Researcher: The target is a DUF4936 family protein from Aquabacterium sp., with this sequence: MANHRSLFIYYRVDADKVVPAHQAVARVQHALQRSVPGLQARLMRRSDGVQAGMTTQTWMEVYEHPQGIDPVWMQLLQEQVACLPAGLLGERHCETFEDMPALEFDAPR

The starting minibinder is: GIYLFYVPAVSDLSPAEAEERAGRRLRAAGYRRAKLLAQRNDDRWAVLVRDERVSDEDRERVRREIEEALR

Computed backbone of the complex, before any changes:
Amino acid sequence: MANHRSLFIYYRVDADKVVPAHQAVARVQHALQRSVPGLQARLMRRSDGVQAGMTTQTWMEVYEHPQGIDPVWMQLLQEQVACLPAGLLGERHCETFEDMPALEFDAPR
Amino acid sequence: GIYLFYVPAVSDLSPAEAEERAGRRLRAAGYRRAKLLAQRNDDRWAVLVRDERVSDEDRERVRREIEEALR
Repeated sequence: MANHRSLFIYYRVDADKVVPAHQAVARVQHALQRSVPGLQARLMRRSDGVQAGMTTQTWMEVYEHPQGIDPVWMQLLQEQVACLPAGLLGERHCETFEDMPALEFDAPR
Repeated sequence: GIYLFYVPAVSDLSPAEAEERAGRRLRAAGYRRAKLLAQRNDDRWAVLVRDERVSDEDRERVRREIEEALR
């Protein structure tokens, strides 16, 4: 069985664009989930960056699929993001992680 | 709409051959403007289909047509 993989995409969002950016990303994720059955999507932000006076926030999108992270739905995601207004999101940084192999601890010597 | 399908990779096909076979079969089934992108990962094809006439209710029919085309 292939290891579970997760796609992480993070970027900065200007404080004055949080509302339209949230709506836009949520719409992209919803549409992607309709196109790709079984796709799990989350949108998170750094909790220490939301205090009053902060000029930007750091957001994280997380995607997982039982069939893995494949170029086909990644391309679809990129196409949908490319349709968003210029400057709505900061530069997107993508990283793929996989689970470390499971270790067995339930059998003492 | 735009839908991704996973089907078994049985025959030894290139992505271009898979797209052509699945495309011909979908067009014969009435999806005449279908655009396809296929990629193989081990024992599986991931096939993205773009066609205005494919909706949620068509998904299983389209999946079966693709699976048969790539058998």

Modeller: All structures and binding effects here are computed rather than measured.

Researcher: Tell me if A46Y+R59V in the binder compromises binding.

Modeller: Yes, predicted binding is severely compromised. A46, on the binder's third strand, only grazes target D70 and V72, while R59, on its second helix, hydrogen-bonds to the backbone of target R34. Valine cannot make that side-chain bond, and tyrosine may be too bulky at 46. The variant has no reliable docking position, so neither explanation can be checked.

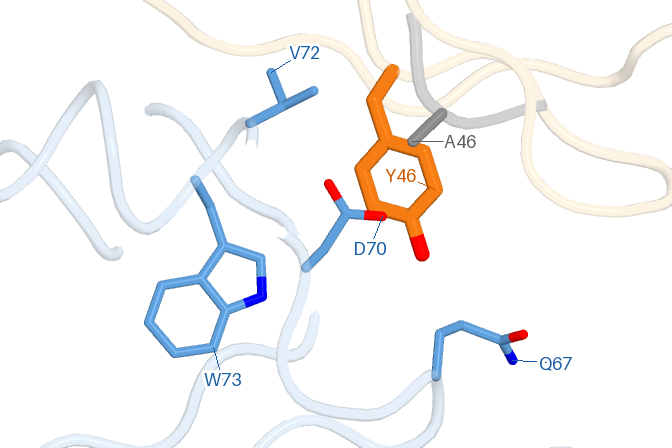
A46Y near target Q67, D70, V72 and W73, with the old side chain gray, the new one orange and target residues blue. Here and below, any dashes link polar atoms that lie close in one sampled model; the discussion ignores those that don't recur across predictions.

Researcher: Would Y6Q+Q39F+R44Y bind better or worse than the best design so far?

Modeller: Far worse, by prediction. Y6, on the binder's first strand, lies against target H65 and Q67 and hydrogen-bonds to D70. Binder Q39 rests on target P71, and binder R44 brushes target Q67. Losing the tyrosine ring is a plausible cost, but the variant's placement is uncertain and any of the three could be responsible.

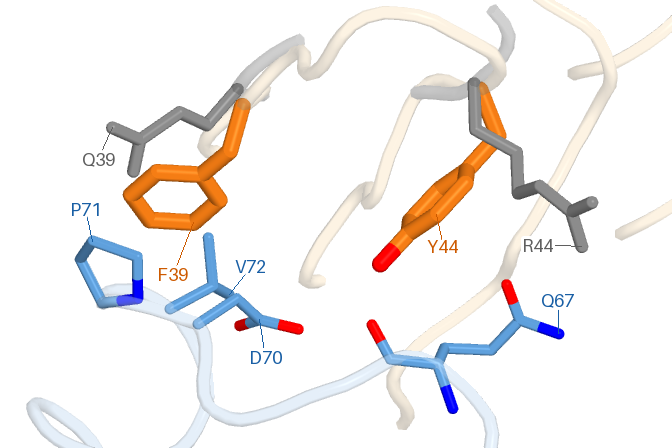
Q39F and R44Y, laid onto the earlier design's pose, near target Q67, D70, P71 and V72.

Researcher: State whether Y6L+R50H+R59E is favourable or unfavourable for binding.

Modeller: Strongly unfavourable in the model, with no dependable complex. Leucine lacks the hydroxyl of binder Y6. Histidine is shorter than binder R50 and mostly uncharged, a poor substitute in the salt bridge to target E79. Glutamate at 59 cannot donate a hydrogen bond to the target backbone. These possible costs cannot be separated.

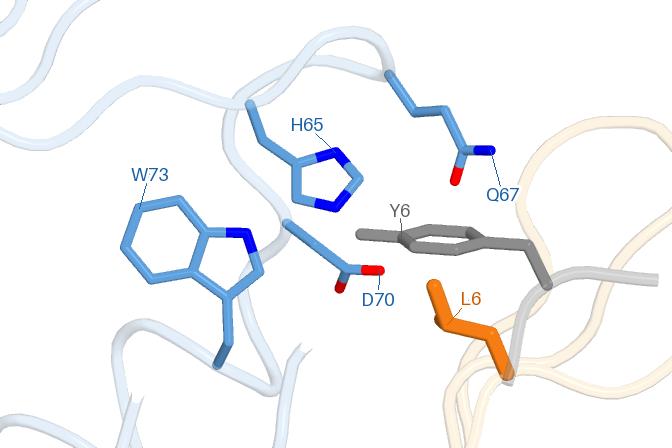
Y6L near target H65, Q67, D70 and W73.

Researcher: Briefly: L4V+L37R and binding?

Modeller: It is predicted to improve it, and this becomes the best design so far. Binder L4 makes a backbone-to-backbone hydrogen bond with target S35 and contacts V36, V72 and W73. Valine keeps the bond and the V36 contact, and its branched shape suits a strand. On the second strand, L37 sat against target V72, whereas arginine only skims P71, V72 and Q75. Binder Y6 also gains a hydrogen bond to target H65. Perhaps the smaller valine lets the strand settle better, though neither substitution appears alone.

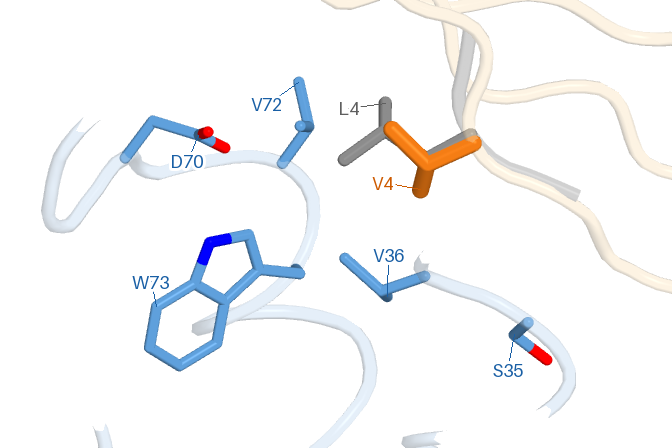
L4V near target S35, V36, D70, V72 and W73.

Researcher: Does adding N41S+A46Q compromise binding?

Modeller: Yes, the prediction is much poorer, with no settled binding position. Binder N41 had only marginal contact with target Q67 and D70, as did binder A46 with D70 and V72. Such light contacts don't explain the loss, although glutamine might crowd a spot where alanine fits.

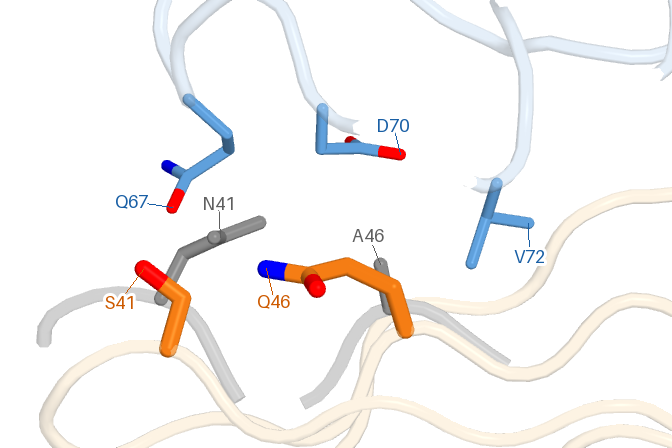
A46Q and N41S near target Q67, D70 and V72.

Researcher: Would V4I+Y6H bind better or worse than the best design so far?

Modeller: Much worse, as modelled, and it cannot be placed reliably. Isoleucine adds bulk where binder V4 meets target V36. Histidine keeps a ring at 6 but is shorter than tyrosine, so it may not reach target H65 and D70 for the same hydrogen bonds.

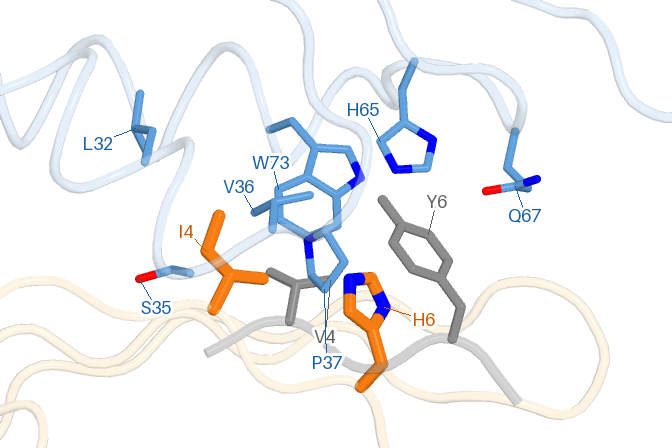
V4I and Y6H near target S35, V36, P37, H65, Q67 and W73.

Researcher: Is I2F+R44Y favourable or unfavourable?

Modeller: Unfavourable for predicted binding. I2, in the binder's opening loop, shares a backbone hydrogen bond with target S35 and leans on L76. Phenylalanine stays hydrophobic but may fit less well. Tyrosine at 44 replaces an arginine that hardly reaches target Q67. With the variant's position unresolved, the cause stays open.

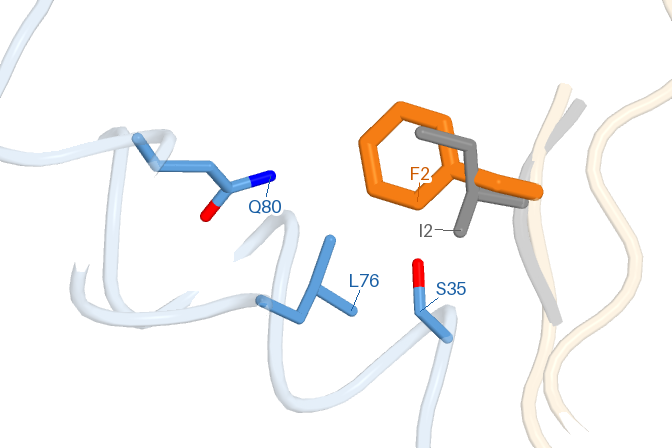
I2F near target S35, L76 and Q80.

Researcher: Briefly: I2P and binding?

Modeller: Computed binding improves, so P2 is carried forward. Proline keeps the backbone hydrogen bond with target S35 and the contact with L76, and neighbouring binder Y3 now rests on S35. This gain belongs to one substitution. Proline restricts the backbone, so it may hold the start of the strand in a suitable shape.

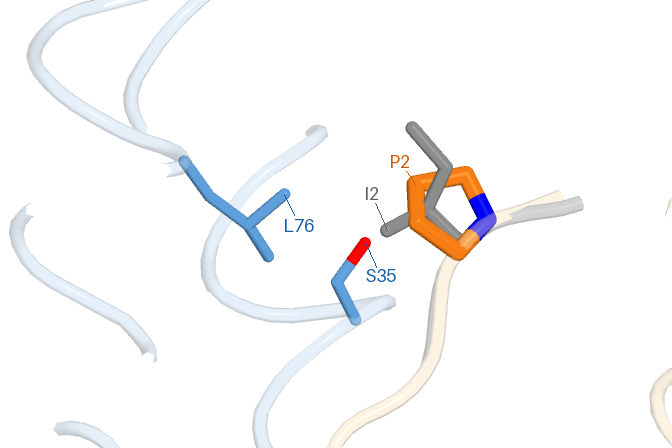
I2P near target S35 and L76.

Researcher: Tell me if L48Q+R59E compromises binding.

Modeller: Yes, heavily, according to the prediction. Binder L48, on the third strand, now lies against target L76. Glutamine keeps that contact but brings a polar amide to a hydrophobic partner. E59 loses arginine's hydrogen bond to target R34 and finds no lasting replacement. Binder Y3 also leaves target S35, and Y6 loses its bond to target H65, suggesting a wider disturbance.

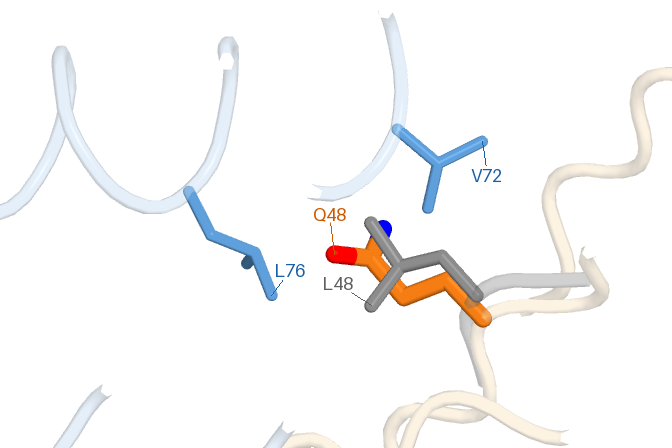
L48Q near target V72 and L76.

Researcher: Would V4T+A46Y bind better or worse than the best design so far?

Modeller: It is expected to bind far worse, and no convincing complex emerges. In the best design so far, binder V4 contacts target V36 and V72, and binder A46 also sits against V72. Threonine has valine's shape but puts a hydroxyl among hydrophobic neighbours, while tyrosine needs far more room than alanine. Either could matter.

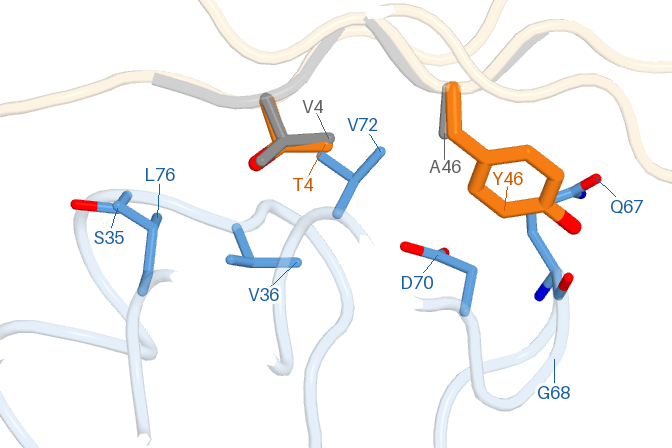
V4T and A46Y, laid onto the earlier design's pose, near target S35, V36, Q67, D70 and V72.

Researcher: State whether A46R+R50K is favourable or unfavourable.

Modeller: The model finds it unfavourable. Binder R46 gives up alanine's contact with target V72, lies against D70 in a salt bridge, and hydrogen-bonds to the Q67 backbone. Binder K50 retains the salt bridge to target E79. The contacts don't explain the decline. Possibly the new polar bonds fail to repay the cost of displacing water and immobilising a long side chain.

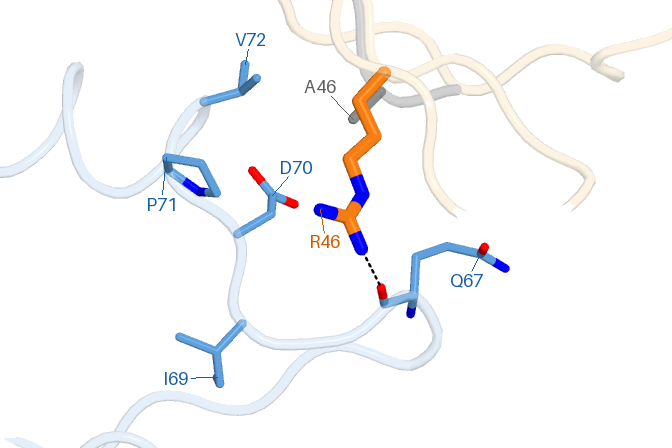
A46R near target Q67, D70, P71 and V72.

Researcher: Briefly: N41H+L48V and binding?

Modeller: Predicted to impair it. Binder H41 settles against target D70 and P71, where asparagine only brushed Q67. The shorter V48 contacts target V72 instead of L76, and binder Q39 also meets V72. Meanwhile, the binder's Y3 contact with target S35 and Y6 bond to target H65 disappear. The new packing may come at the first strand's expense.

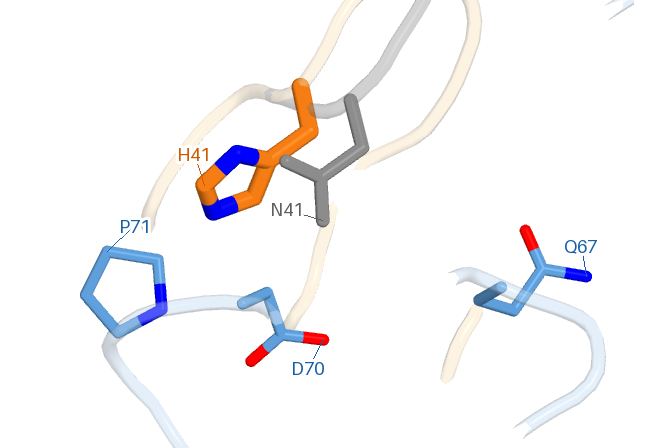
N41H near target Q67, D70 and P71.

Researcher: Does K35R compromise binding?

Modeller: No, predicted binding is about the same. Neither lysine nor arginine at this second-strand binder position keeps a contact with the target, and the charge is unchanged. K35 stays.

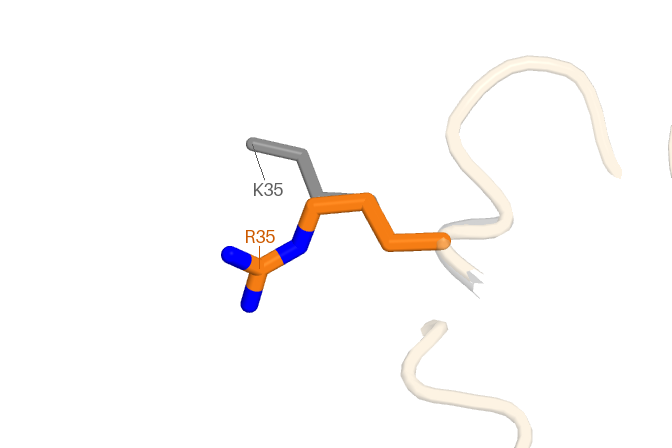
K35R, with no target residue close enough to be drawn.

Researcher: Would L48R bind better or worse than the best design so far?

Modeller: Worse, in the prediction. Binder R48 trades leucine's contact with target L76 for one with V72 and a salt bridge to E79. Binder R59 gains a hydrogen bond to the target S35 backbone, but the Y3 contact with S35 and the Y6 bond to H65 go again. The same losses accompany glutamine and valine at 48, suggesting that leucine's size and hydrophobicity help seat the binder.

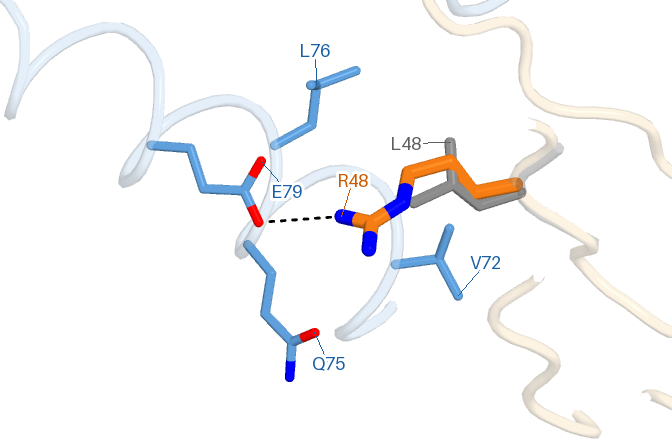
L48R near target V72, Q75, L76 and E79.

Researcher: Is P2E+R44E favourable or unfavourable?

Modeller: Very unfavourable, as computed, and the binder has no trustworthy placement. E2 removes proline's rigidity and puts a charge by target L76. E44 reverses the charge of a residue that just brushes target Q67. Both add negative charge facing a surface that carries target D70 and E79, so repulsion may contribute.

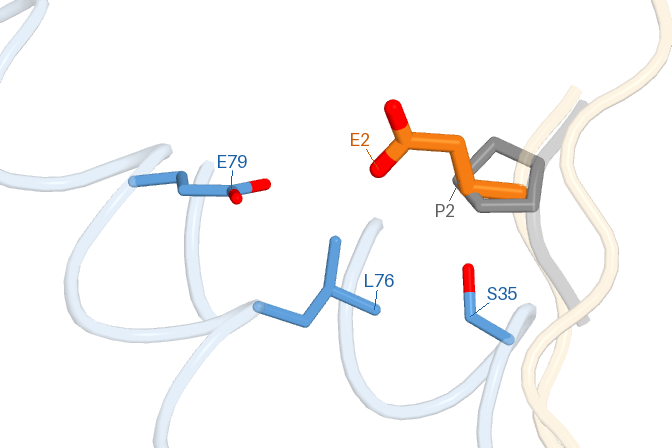
P2E near target S35, L76 and E79.

Researcher: Briefly: Q39S+R53S+V54L and binding?

Modeller: Modelled binding improves, and all three are kept. Binder S39 rests on target P71, as glutamine did. Loop positions 53 and 54 make no lasting target contact before or after. Binder R44 gains a hydrogen bond to target Q67 and binder A46 gains contact with D70, while Y3 leaves target S35. The smaller serine might allow a closer approach, but the loop substitutions could also act indirectly.

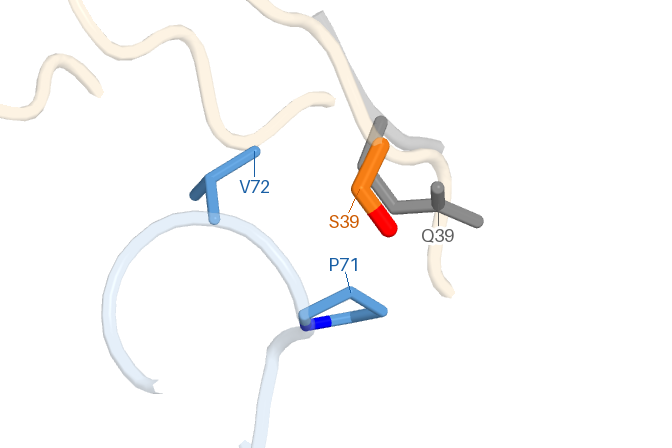
Q39S near target P71 and V72.

Researcher: Tell me if Y6Q+A38F+R59W compromises binding.

Modeller: Yes, the predicted loss is large. Binder Q6 still touches target Q67 but loses tyrosine's packing on H65 and its hydrogen bonds to H65 and D70. F38 only grazes target V72, like alanine, and W59 loses the bond to target R34. Binder V4 leaves V72, while binder R37 and L48 move against it and R37 also meets target Q75. Those gains apparently don't compensate.

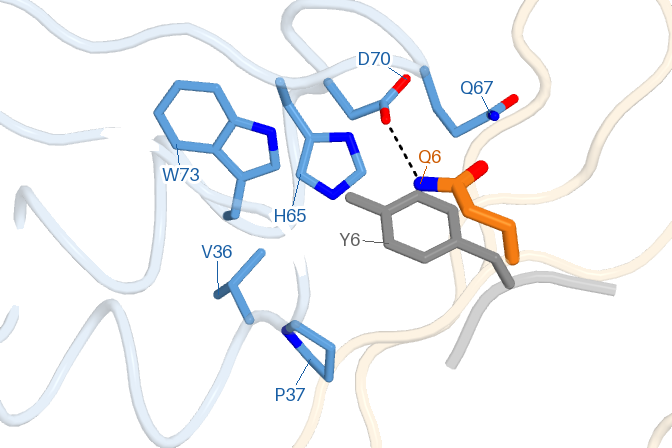
Y6Q near target V36, P37, H65, Q67, D70 and W73.

Researcher: Would G1S+E19T bind better or worse than the best design so far?

Modeller: Better, by prediction, so both are kept. Neither the binder's first residue nor position 19, in its first helix, holds a target contact before or after. Binder Y3 gains packing on target S35 and P37, and binder R37 on V72. Yet Y6 loses its bond to target D70, and binder D56 and R59 lose their salt bridge and hydrogen bond to target R34. The effect looks indirect, and the contacts don't clearly explain it.

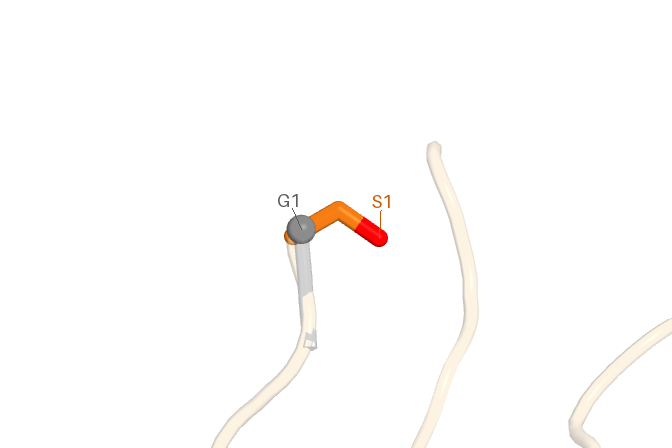
G1S, with no target residue close enough to be drawn.

Researcher: Which design is best overall?

Modeller: That last one, which carries G1S+I2P+L4V+E19T+L37R+Q39S+R53S+V54L. It is predicted to bind far better than the start, with a confidently modelled interface. Its sequence is: SPYVFYVPAVSDLSPAEATERAGRRLRAAGYRRAKLRASRNDDRWAVLVRDESLSDEDRERVRREIEEALR

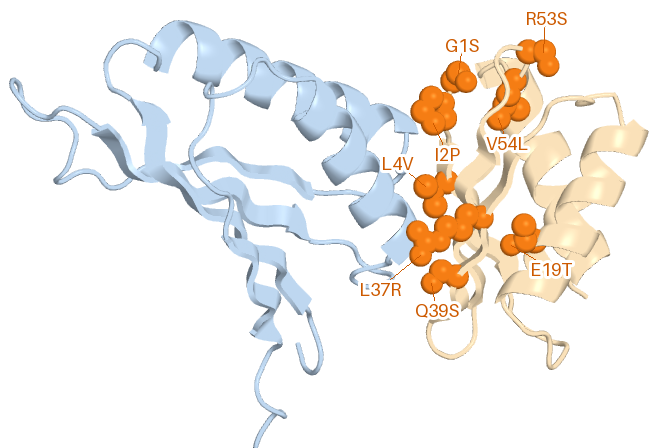
The final complex, with the target pale blue, the binder pale orange and side chains that differ from the start as orange spheres.

Researcher: What does this target want from a binder?

Modeller: The predictions favour backbone hydrogen bonds to target S35 from binder positions 2 and 4, with compact hydrophobic side chains there: proline against target L76, and valine against V36 and V72. Binder Y3 covers target S35 and P37. Tyrosine is favoured at 6, where it packs against target P37, H65 and Q67 and hydrogen-bonds to H65. Every variant replacing it fares far worse, though each carries other substitutions.

On the other strands, the predictions favour leucine at 48 by target V72, and small residues at 39 and 46 by P71 and D70. Polar side chains complete the interface: binder R37 bonds to target Q75, N41 and R44 to Q67, and R50 to E79.

They argue against arginine at 48 and, from combined substitutions only, against enlarging A46, putting polar groups at 2, 4 or 48, or replacing R59, even though its bond to target R34 is absent in the final design. An extra salt bridge is not enough to improve predicted binding here, and preserving the fit of the first strand and the hydrophobic contacts appears to matter more.